Side-chain replacements in a nanobody designed against the antitoxin RelB

The target is the addiction module antitoxin RelB from the Parcubacteria group, and the binder is a 122-residue nanobody. All structures and outcomes here are computed, and none has been tested experimentally.

Target sequence: MEKCKITYHPKVFKIDIPRLKYLAKKILPIIYKKLSFYPETYGLPLRSPLKGYWKLRIGDYRIIYKIVDNEIRIQVIGHRREVYEIVKRRLGLI

Starting nanobody: QVQLQESGGGLVQPGGSLRLSCSASGSTSNIYEIGWYRQALGKQRELVANILGVDITQYIDSVKGRFTISRDNAKNMVYLQMNSLKPEDTAVYFCNARVRPGDDPFYTIDYWGQGTQVTVSS

Structure prediction before any mutation:
């Protein structure tokens, strides 16, 4: 098993984490634990228009990420009701 | 360029405490993650605790409630207070800083200190 580097989009720090408030302390360690070693085991691949991206489910929240070699690039952390609109907008798809 | 220097490691009995310090110098303005990793003999380096962005702290499960990461921005120092130490905490502890030097949201550079040994034994 090879350890993956986790990198966060700057807007995750500027927007997503502040919106999570106290939940960030619960969610961030789970992201590290699950995605550092098992990004394809715990996540599910997404389809068009987000083909090439993955999601991790933590309760009502979703983490959208891309796997590039041994790097896990976190695009968005958000509630299931809004996360897909946020990621499409952040990626310039809408 | 960022230079990191750790101190505060040592030998301690189970149940004891240590405080690790990390001094950051150089071009510190672009650091967006700073914290502590550890590497036990024969194992991969693992996160212990870090500070993400402005003030979001995270800890791995095995150290929650026992370790506290803190930061003094005026002195460019990061600390790891380690209480209730266990033999399983024996490792070399490394300070890490991650910078984003340019506009690419996912191009980052990791800087590491030399490491400080923590040994917990009877």
């Amino acid at each position: 098993m090879e350890k993956c580097k986790i990198t966060y989009h700057p807007k995750v720090f500027k927007i997503d984490i502040p919106r999570l408030k106290y939940l960030a302390k619960k969610i961030l360690p789970i992201i590290y634990k699950k995605l550092s070693f098992y990004p394809e085991t715990y996540g599910l691949p997404l389809r068009s228009p987000l083909k090439g991206y993955w999601k991790l489910r933590i309760g009502d929240y979703r983490i959208i990420y891309k796997i590039v070699d041994n790097e896990i690039r976190i695009q968005v952390i958000g509630h299931r009701r809004e996360v897909y609109e946020i990621v499409k907008r952040r990626l310039g798809l809408i | 360029q960022v230079q990191l220097q750790e101190s505060g490691g040592g030998l301690v009995q189970p149940g004891g405490s240590l405080r690790l310090s990390c001094s950051a110098s150089g071009s510190t303005s672009n650091i967006y993650e700073i914290g502590w990793y550890r590497q036990a003999l024969g194992k991969q380096r693992e996160l212990v605790a870090n500070i993400l962005g402005v003030d979001i702290t995270q800890y791995i499960d095995s150290v929650k409630g026992r370790f506290t990461i803190s930061r003094d921005n005026a002195k460019n120092m990061v600390y790891l207070q380690m209480n209730s130490l266990k033999p399983e905490d024996t490792a070399v502890y490394f300070c890490n800083a991650r910078v984003r030097p340019g506009d690419d949201p996912f191009y980052t550079i990791d800087y590491w200190g030399q490491g400080t040994q923590v040994t917990v034994s009877s």

Numbering runs sequentially along each chain, without an antibody scheme. The target site combines strand residues (Lys5 to Tyr8, Arg73 to Gln75), the loop residue His9, and helical residues from Pro10 to Lys33. In the starting design, the nanobody's CDR3 lies along the strands and reaches target Pro10, CDR1 meets target Phe13, and CDR2 covers target Phe13, Ile17, Leu28 and Pro29. The framework contacts target Lys3, Tyr32 and Lys33. Each mutant is built on the running best, initially the starting design, and compared with it. Replacements are always in the binder.

(1) Tyr59→Arg/Phe106→Leu ranks far worse. Binder Tyr59 in CDR2 only grazes target Pro29, whereas Phe106 in CDR3 packs against target Thr7, Tyr8, His9, Arg73, Ile74 and Gln75. The mutant has no reliable binding pose. Loss of the well-surrounded ring is the likelier cause, although the added charge at 59 may contribute.

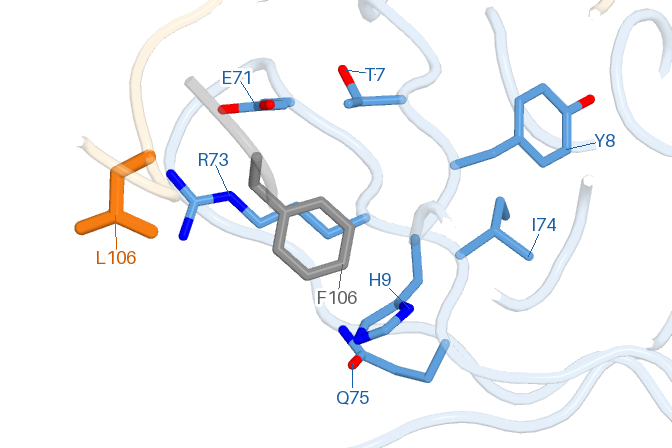
Phe106→Leu laid onto the earlier pose near target Thr7 to His9 and Arg73 to Gln75, with the old side chain gray, the new one orange and target residues blue. Dashes in these pictures mark polar contacts in a single prediction; the text goes by what most predictions agree on, which may be fewer bonds.

(2) Tyr32→Met/Glu33→Val/Gly53→Leu is computed to be strongly unfavorable. Binder Tyr32 in CDR1 originally rests on target Phe13, which its neighbor Glu33 and Gly53 in CDR2 also brush. The mutant cannot be placed with confidence. It removes a ring and a charge and adds bulk near one target residue, and these effects cannot be separated.

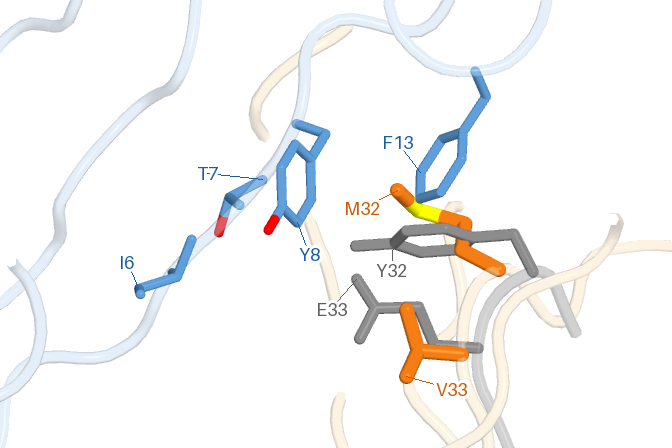
Tyr32→Met and Glu33→Val beside target Ile6, Thr7, Tyr8 and Phe13.

(3) Phe106→Val is predicted to be highly deleterious. This replacement alone leaves the complex without a dependable pose. A short, branched side chain probably cannot span the surface from target Thr7 to Gln75 as the flat ring does, so hydrophobicity alone appears insufficient here.

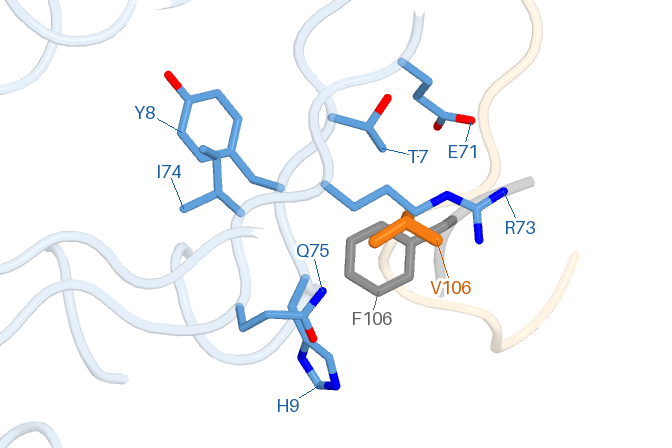
Phe106→Val laid onto the earlier pose, among target Thr7 to His9, Glu71 and Arg73 to Gln75.

(4) Leu52→Met/Phe106→Met ranks much lower. Binder Leu52 in CDR2 packs against target Phe13 and Leu28 before the change, and no convincing pose is found afterward. Methionine is long but flexible and offers no flat face. The result fits a need for a ring at 106, though the replacement at 52 may share responsibility.

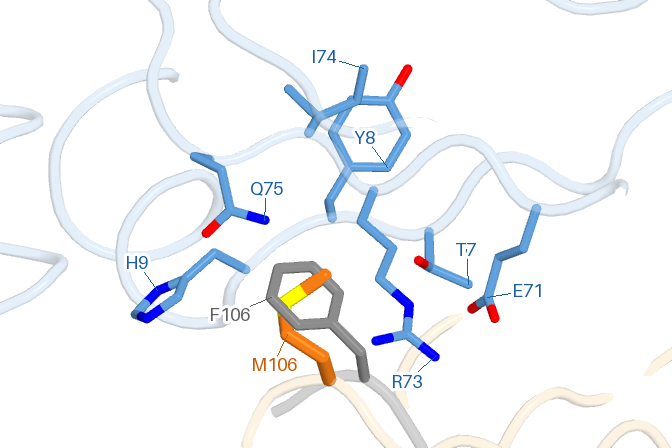
Phe106→Met with target Thr7 to His9, Glu71 and Arg73 to Gln75.

(5) Arg100→Asn is expected to reduce affinity sharply. Binder Arg100 in CDR3 hydrogen-bonds to the backbone of target Tyr8 and packs on Pro10. Asparagine keeps no stable contact, and binder Gln58 also loses its packing on target Leu28. The amide can form hydrogen bonds but is presumably too short to reach this backbone.

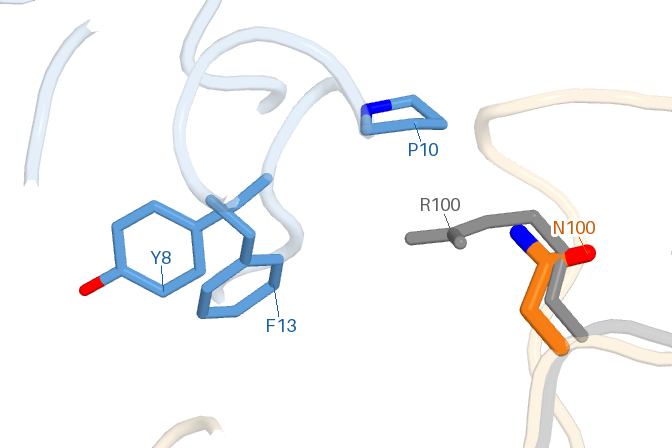
Arg100→Asn near target Tyr8, Pro10 and Phe13.

(6) Arg100→Gly/Phe106→Asn/Thr108→Leu ranks far worse. These CDR3 replacements remove the side chain that bonds to target Tyr8, the ring against the strands, and the hydroxyl that bonds to target Lys5. No trustworthy pose remains, and the loss cannot be assigned to any one of them.

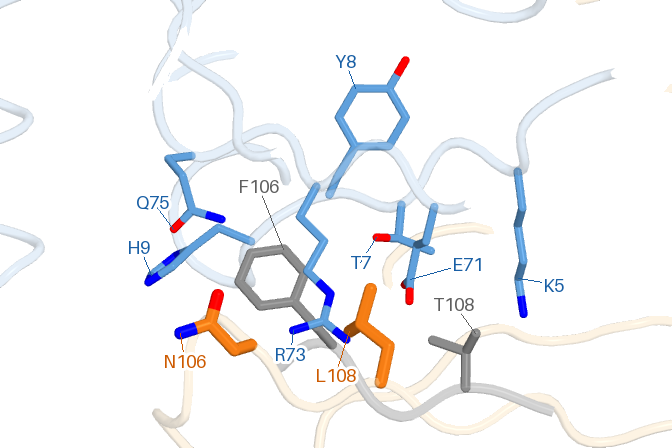
Phe106→Asn and Thr108→Leu near target Lys5, Thr7 to His9, Arg73 and Gln75.

(7) Gln58→Ile/Arg100→Tyr/Phe106→Trp is computed to be favorable and becomes the running best. Binder Trp106 covers the same target residues as phenylalanine with a larger ring. Tyr100 preserves the bond to the target Tyr8 backbone and the packing on Pro10, and adds Phe13. In CDR2, Ile58 keeps target Pro29 and trades Leu28 for Tyr32.

Elsewhere, binder Glu33 and Leu52 gain packing on target Tyr8, and binder Asp55 forms a salt bridge with target Lys25. Leu52 leaves target Phe13, and the framework's backbone hydrogen bonds to target Lys3 and Tyr32 disappear. Broader nonpolar coverage plausibly explains the gain, but no single replacement can be credited.

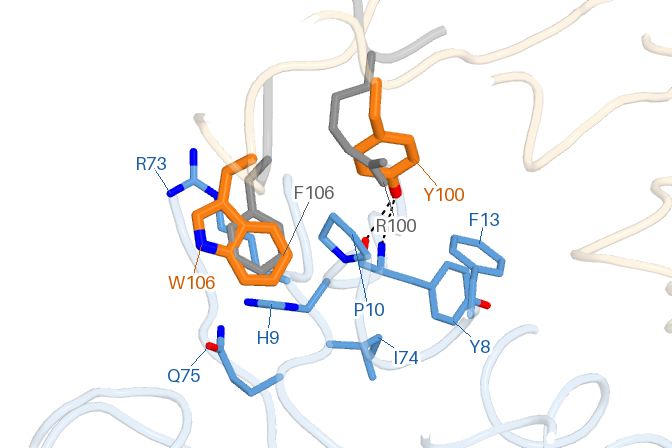
Phe106→Trp and Arg100→Tyr against target Tyr8 to Pro10, Phe13 and Arg73 to Gln75.

(8) Tyr100→Asn ranks much lower than the new running best. The contacts with target Tyr8, Pro10 and Phe13 all vanish at this position. Binder Glu33 shifts from target Tyr8 and Phe13 to a hydrogen bond with target Tyr32, and the Asp55 salt bridge is lost. Binder Leu52 and Ile58 gain some packing, which evidently does not make up for asparagine's short reach.

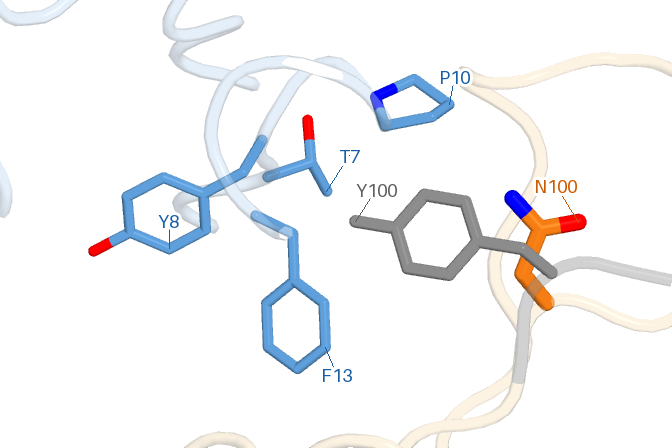
Tyr100→Asn beside target Thr7, Tyr8, Pro10 and Phe13.

(9) Val99→Lys/Tyr107→Ala is predicted to be beneficial, and both replacements are carried forward. Neither CDR3 position holds a steady contact with the target before or after. The only gain is packing of binder Tyr32 on target Lys14. The contacts do not readily explain the result, and an effect on loop shape is only a possibility.

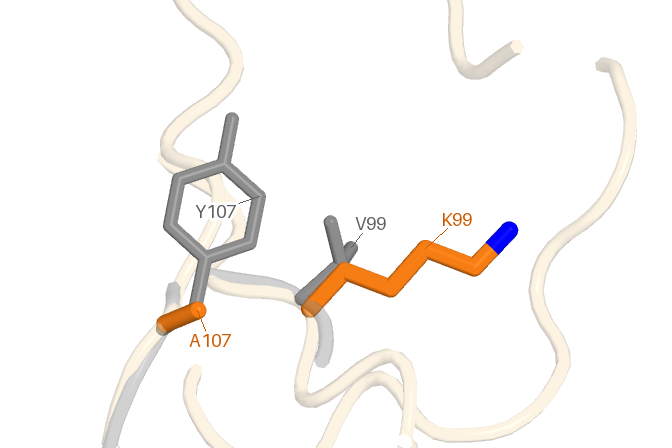
Val99→Lys and Tyr107→Ala, with no target residue close enough to be drawn.

(10) Pro101→Val ranks higher and joins the running best. Neither residue engages the target consistently. Binder Trp106 picks up packing on target Ile74, a contact also seen in mutant 7, while binder Tyr32 loses target Lys14. Removing proline's backbone constraint may help CDR3 seat the neighboring Tyr100 and Trp106.

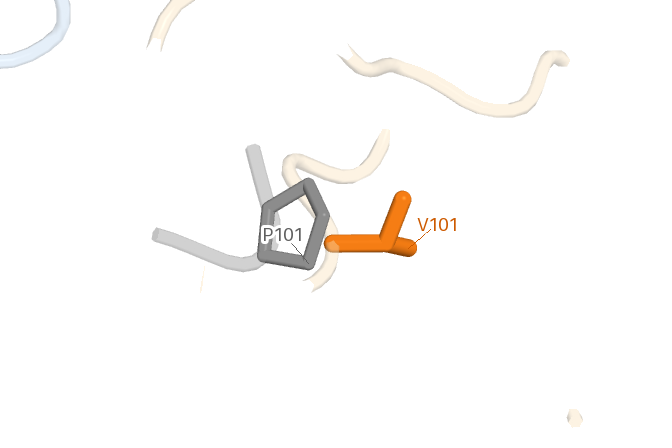
Pro101→Val, with no target residue near enough to be shown.

(11) Tyr32→Asn/Thr108→His is computed to be very unfavorable. Binder Asn32 still touches target Phe13, and His108 forms a hydrogen bond to target Lys5, which threonine only skims in the running best. These contacts do not account for the drop. A small amide may cover Phe13 less well than a ring, or histidine may fit poorly beside the strand.

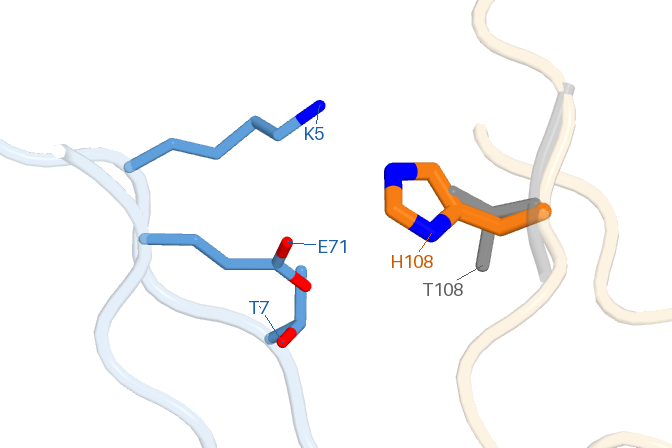
Thr108→His near target Lys5, Thr7 and Glu71.

(12) Asp55→Asn/Pro105→Ile is expected to reduce affinity substantially. The neutral Asn55 gives up the salt bridge and barely reaches target Lys25. Ile105 packs on target His9 and Pro10 as proline does, but binder Tyr100 loses Pro10, while Thr108 bonds to target Lys5. The lost charge, a reshaped CDR3, or both could be responsible.

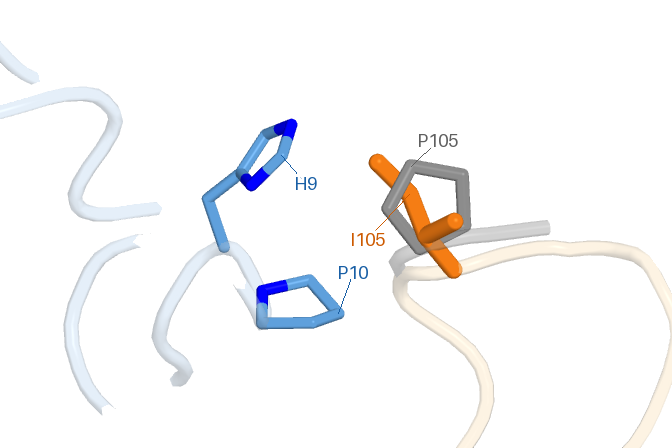
Pro105→Ile against target His9 and Pro10.

(13) Tyr32→His/Tyr100→Trp ranks far worse. Binder His32 stays on target Phe13, and Trp100 keeps Pro10 and Phe13 but makes no bond to the Tyr8 backbone. Binder Glu33, Leu52 and Asp55 lose their contacts with target Tyr8, Leu28 and Lys25, respectively, although Thr108 bonds to Lys5. Ring packing at 100 may be insufficient without the hydrogen bond, but the change at 32 confounds this reading.

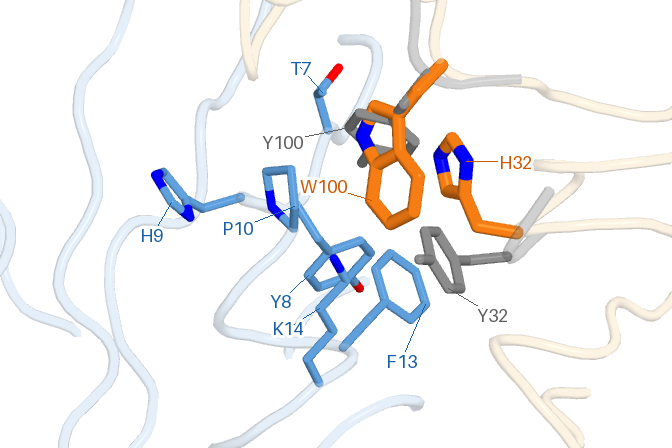
Tyr100→Trp and Tyr32→His around target Thr7 to Pro10, Phe13 and Lys14.

(14) Leu52→Phe/Ile56→His/Asp110→Leu is predicted to be strongly deleterious. Binder Phe52 adds target Phe13 to its contacts with Tyr8 and Leu28. His56 retains target Ile17 and Ala24 but loses Lys25 and Leu28, and Leu110 in CDR3 abandons the salt bridge to target Lys5. The Asp55 salt bridge also goes, as does packing of binder Ile58 on target Tyr32 and binder Arg98 on target Lys5. Losses at both the helical and strand surfaces probably outweigh the added ring.

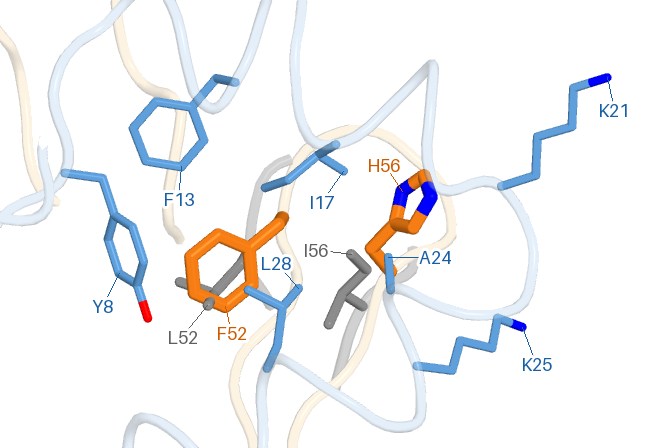
Ile56→His and Leu52→Phe among target Tyr8, Phe13, Ile17, Ala24, Lys25 and Leu28.

(15) Leu52→Ile/Asp55→Gln is predicted to be about neutral and is not adopted. Binder Ile52 keeps target Leu28 and exchanges Tyr8 for Phe13. Gln55 packs against target Lys25 in place of the salt bridge, and binder Tyr100 gains target Thr7. The salt bridge thus seems dispensable when packing replaces it, which casts some suspicion on Pro105→Ile in mutant 12.

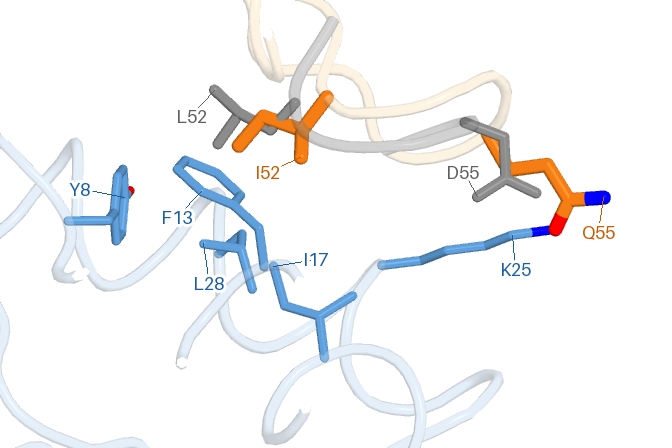
Leu52→Ile and Asp55→Gln near target Tyr8, Phe13, Ile17, Lys25 and Leu28.

(16) Asp55→Gln/Tyr100→Ala ranks much lower. Neither new side chain keeps a stable target contact, and binder Ile56 loses target Ala24, Lys25 and Leu28, while Thr108 again bonds to Lys5. Because Gln55 is tolerated in mutant 15, truncation at 100 is the more probable cause, and it may also unsettle CDR2.

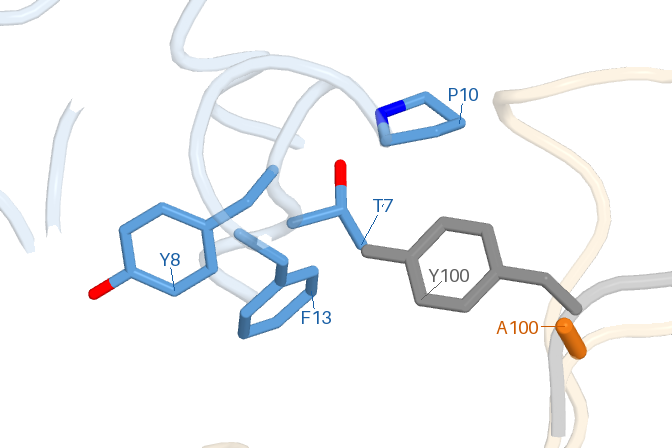
Tyr100→Ala near target Thr7, Tyr8, Pro10 and Phe13.

(17) Tyr100→Leu is computed to be markedly unfavorable. Leucine maintains none of tyrosine's contacts with target Tyr8, Pro10 and Phe13. Binder Asp55, Ile58 and Trp106 lose target Lys25, Tyr32 and Ile74, respectively. New hydrogen bonds from binder Gln44 to the target Met1 backbone and from binder Thr108 to target Lys5 do not compensate. Position 100 appears to need both reach and a suitably placed donor, which arginine and tyrosine supply.

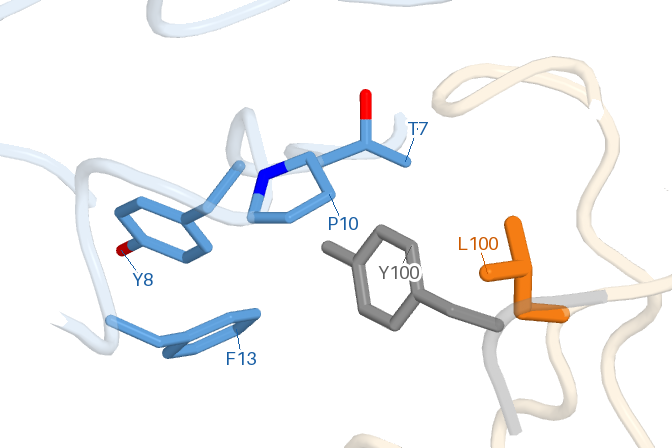
Tyr100→Leu beside target Thr7, Tyr8, Pro10 and Phe13.

The best design overall is mutant 10, which carries Gln58→Ile/Val99→Lys/Arg100→Tyr/Pro101→Val/Phe106→Trp/Tyr107→Ala. It ranks far better than the starting design, and its interface is predicted with confidence.

Final nanobody: QVQLQESGGGLVQPGGSLRLSCSASGSTSNIYEIGWYRQALGKQRELVANILGVDITIYIDSVKGRFTISRDNAKNMVYLQMNSLKPEDTAVYFCNARKYVGDDPWATIDYWGQGTQVTVSS

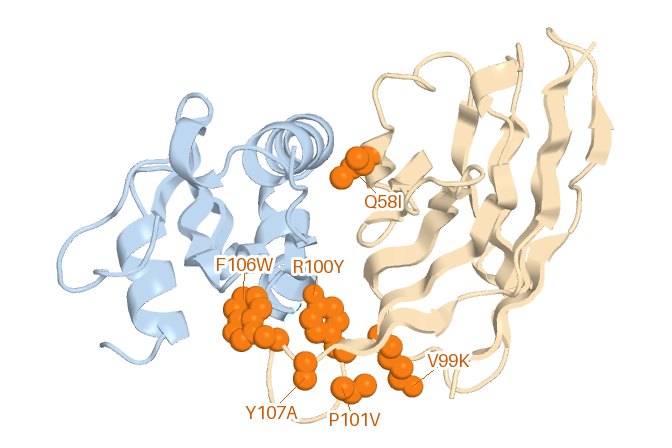
The whole final complex, with the target pale blue, the binder pale orange and side chains that differ from the start as orange spheres.

The predictions favor a binder anchored by two CDR3 positions. Position 106 calls for a broad aromatic ring, tryptophan or phenylalanine, against target Thr7 to His9 and Arg73 to Gln75. Position 100 calls for a long side chain that bonds to the target Tyr8 backbone and packs on Pro10, with tyrosine also covering Phe13. Small or aliphatic residues are best avoided at both, and tryptophan at 100 appears only in a much poorer mutant.

Around these anchors, the favored design places aliphatic residues at binder 52, 56 and 58 over the target's Ile17 to Tyr32 surface. It also keeps binder Tyr32 on target Phe13, Pro105 on target His9 and Pro10, and Arg98 bonded to the target Ile6 backbone, though none of these is tested alone. Binder Asp110, Asp55 and Asp61 pair with target Lys5, Lys25 and Lys33, and the charge at 55 appears replaceable. The predictions also reward changes at CDR3 positions that make no steady contact, whereas extra peripheral hydrogen bonds do not offset a lost anchor.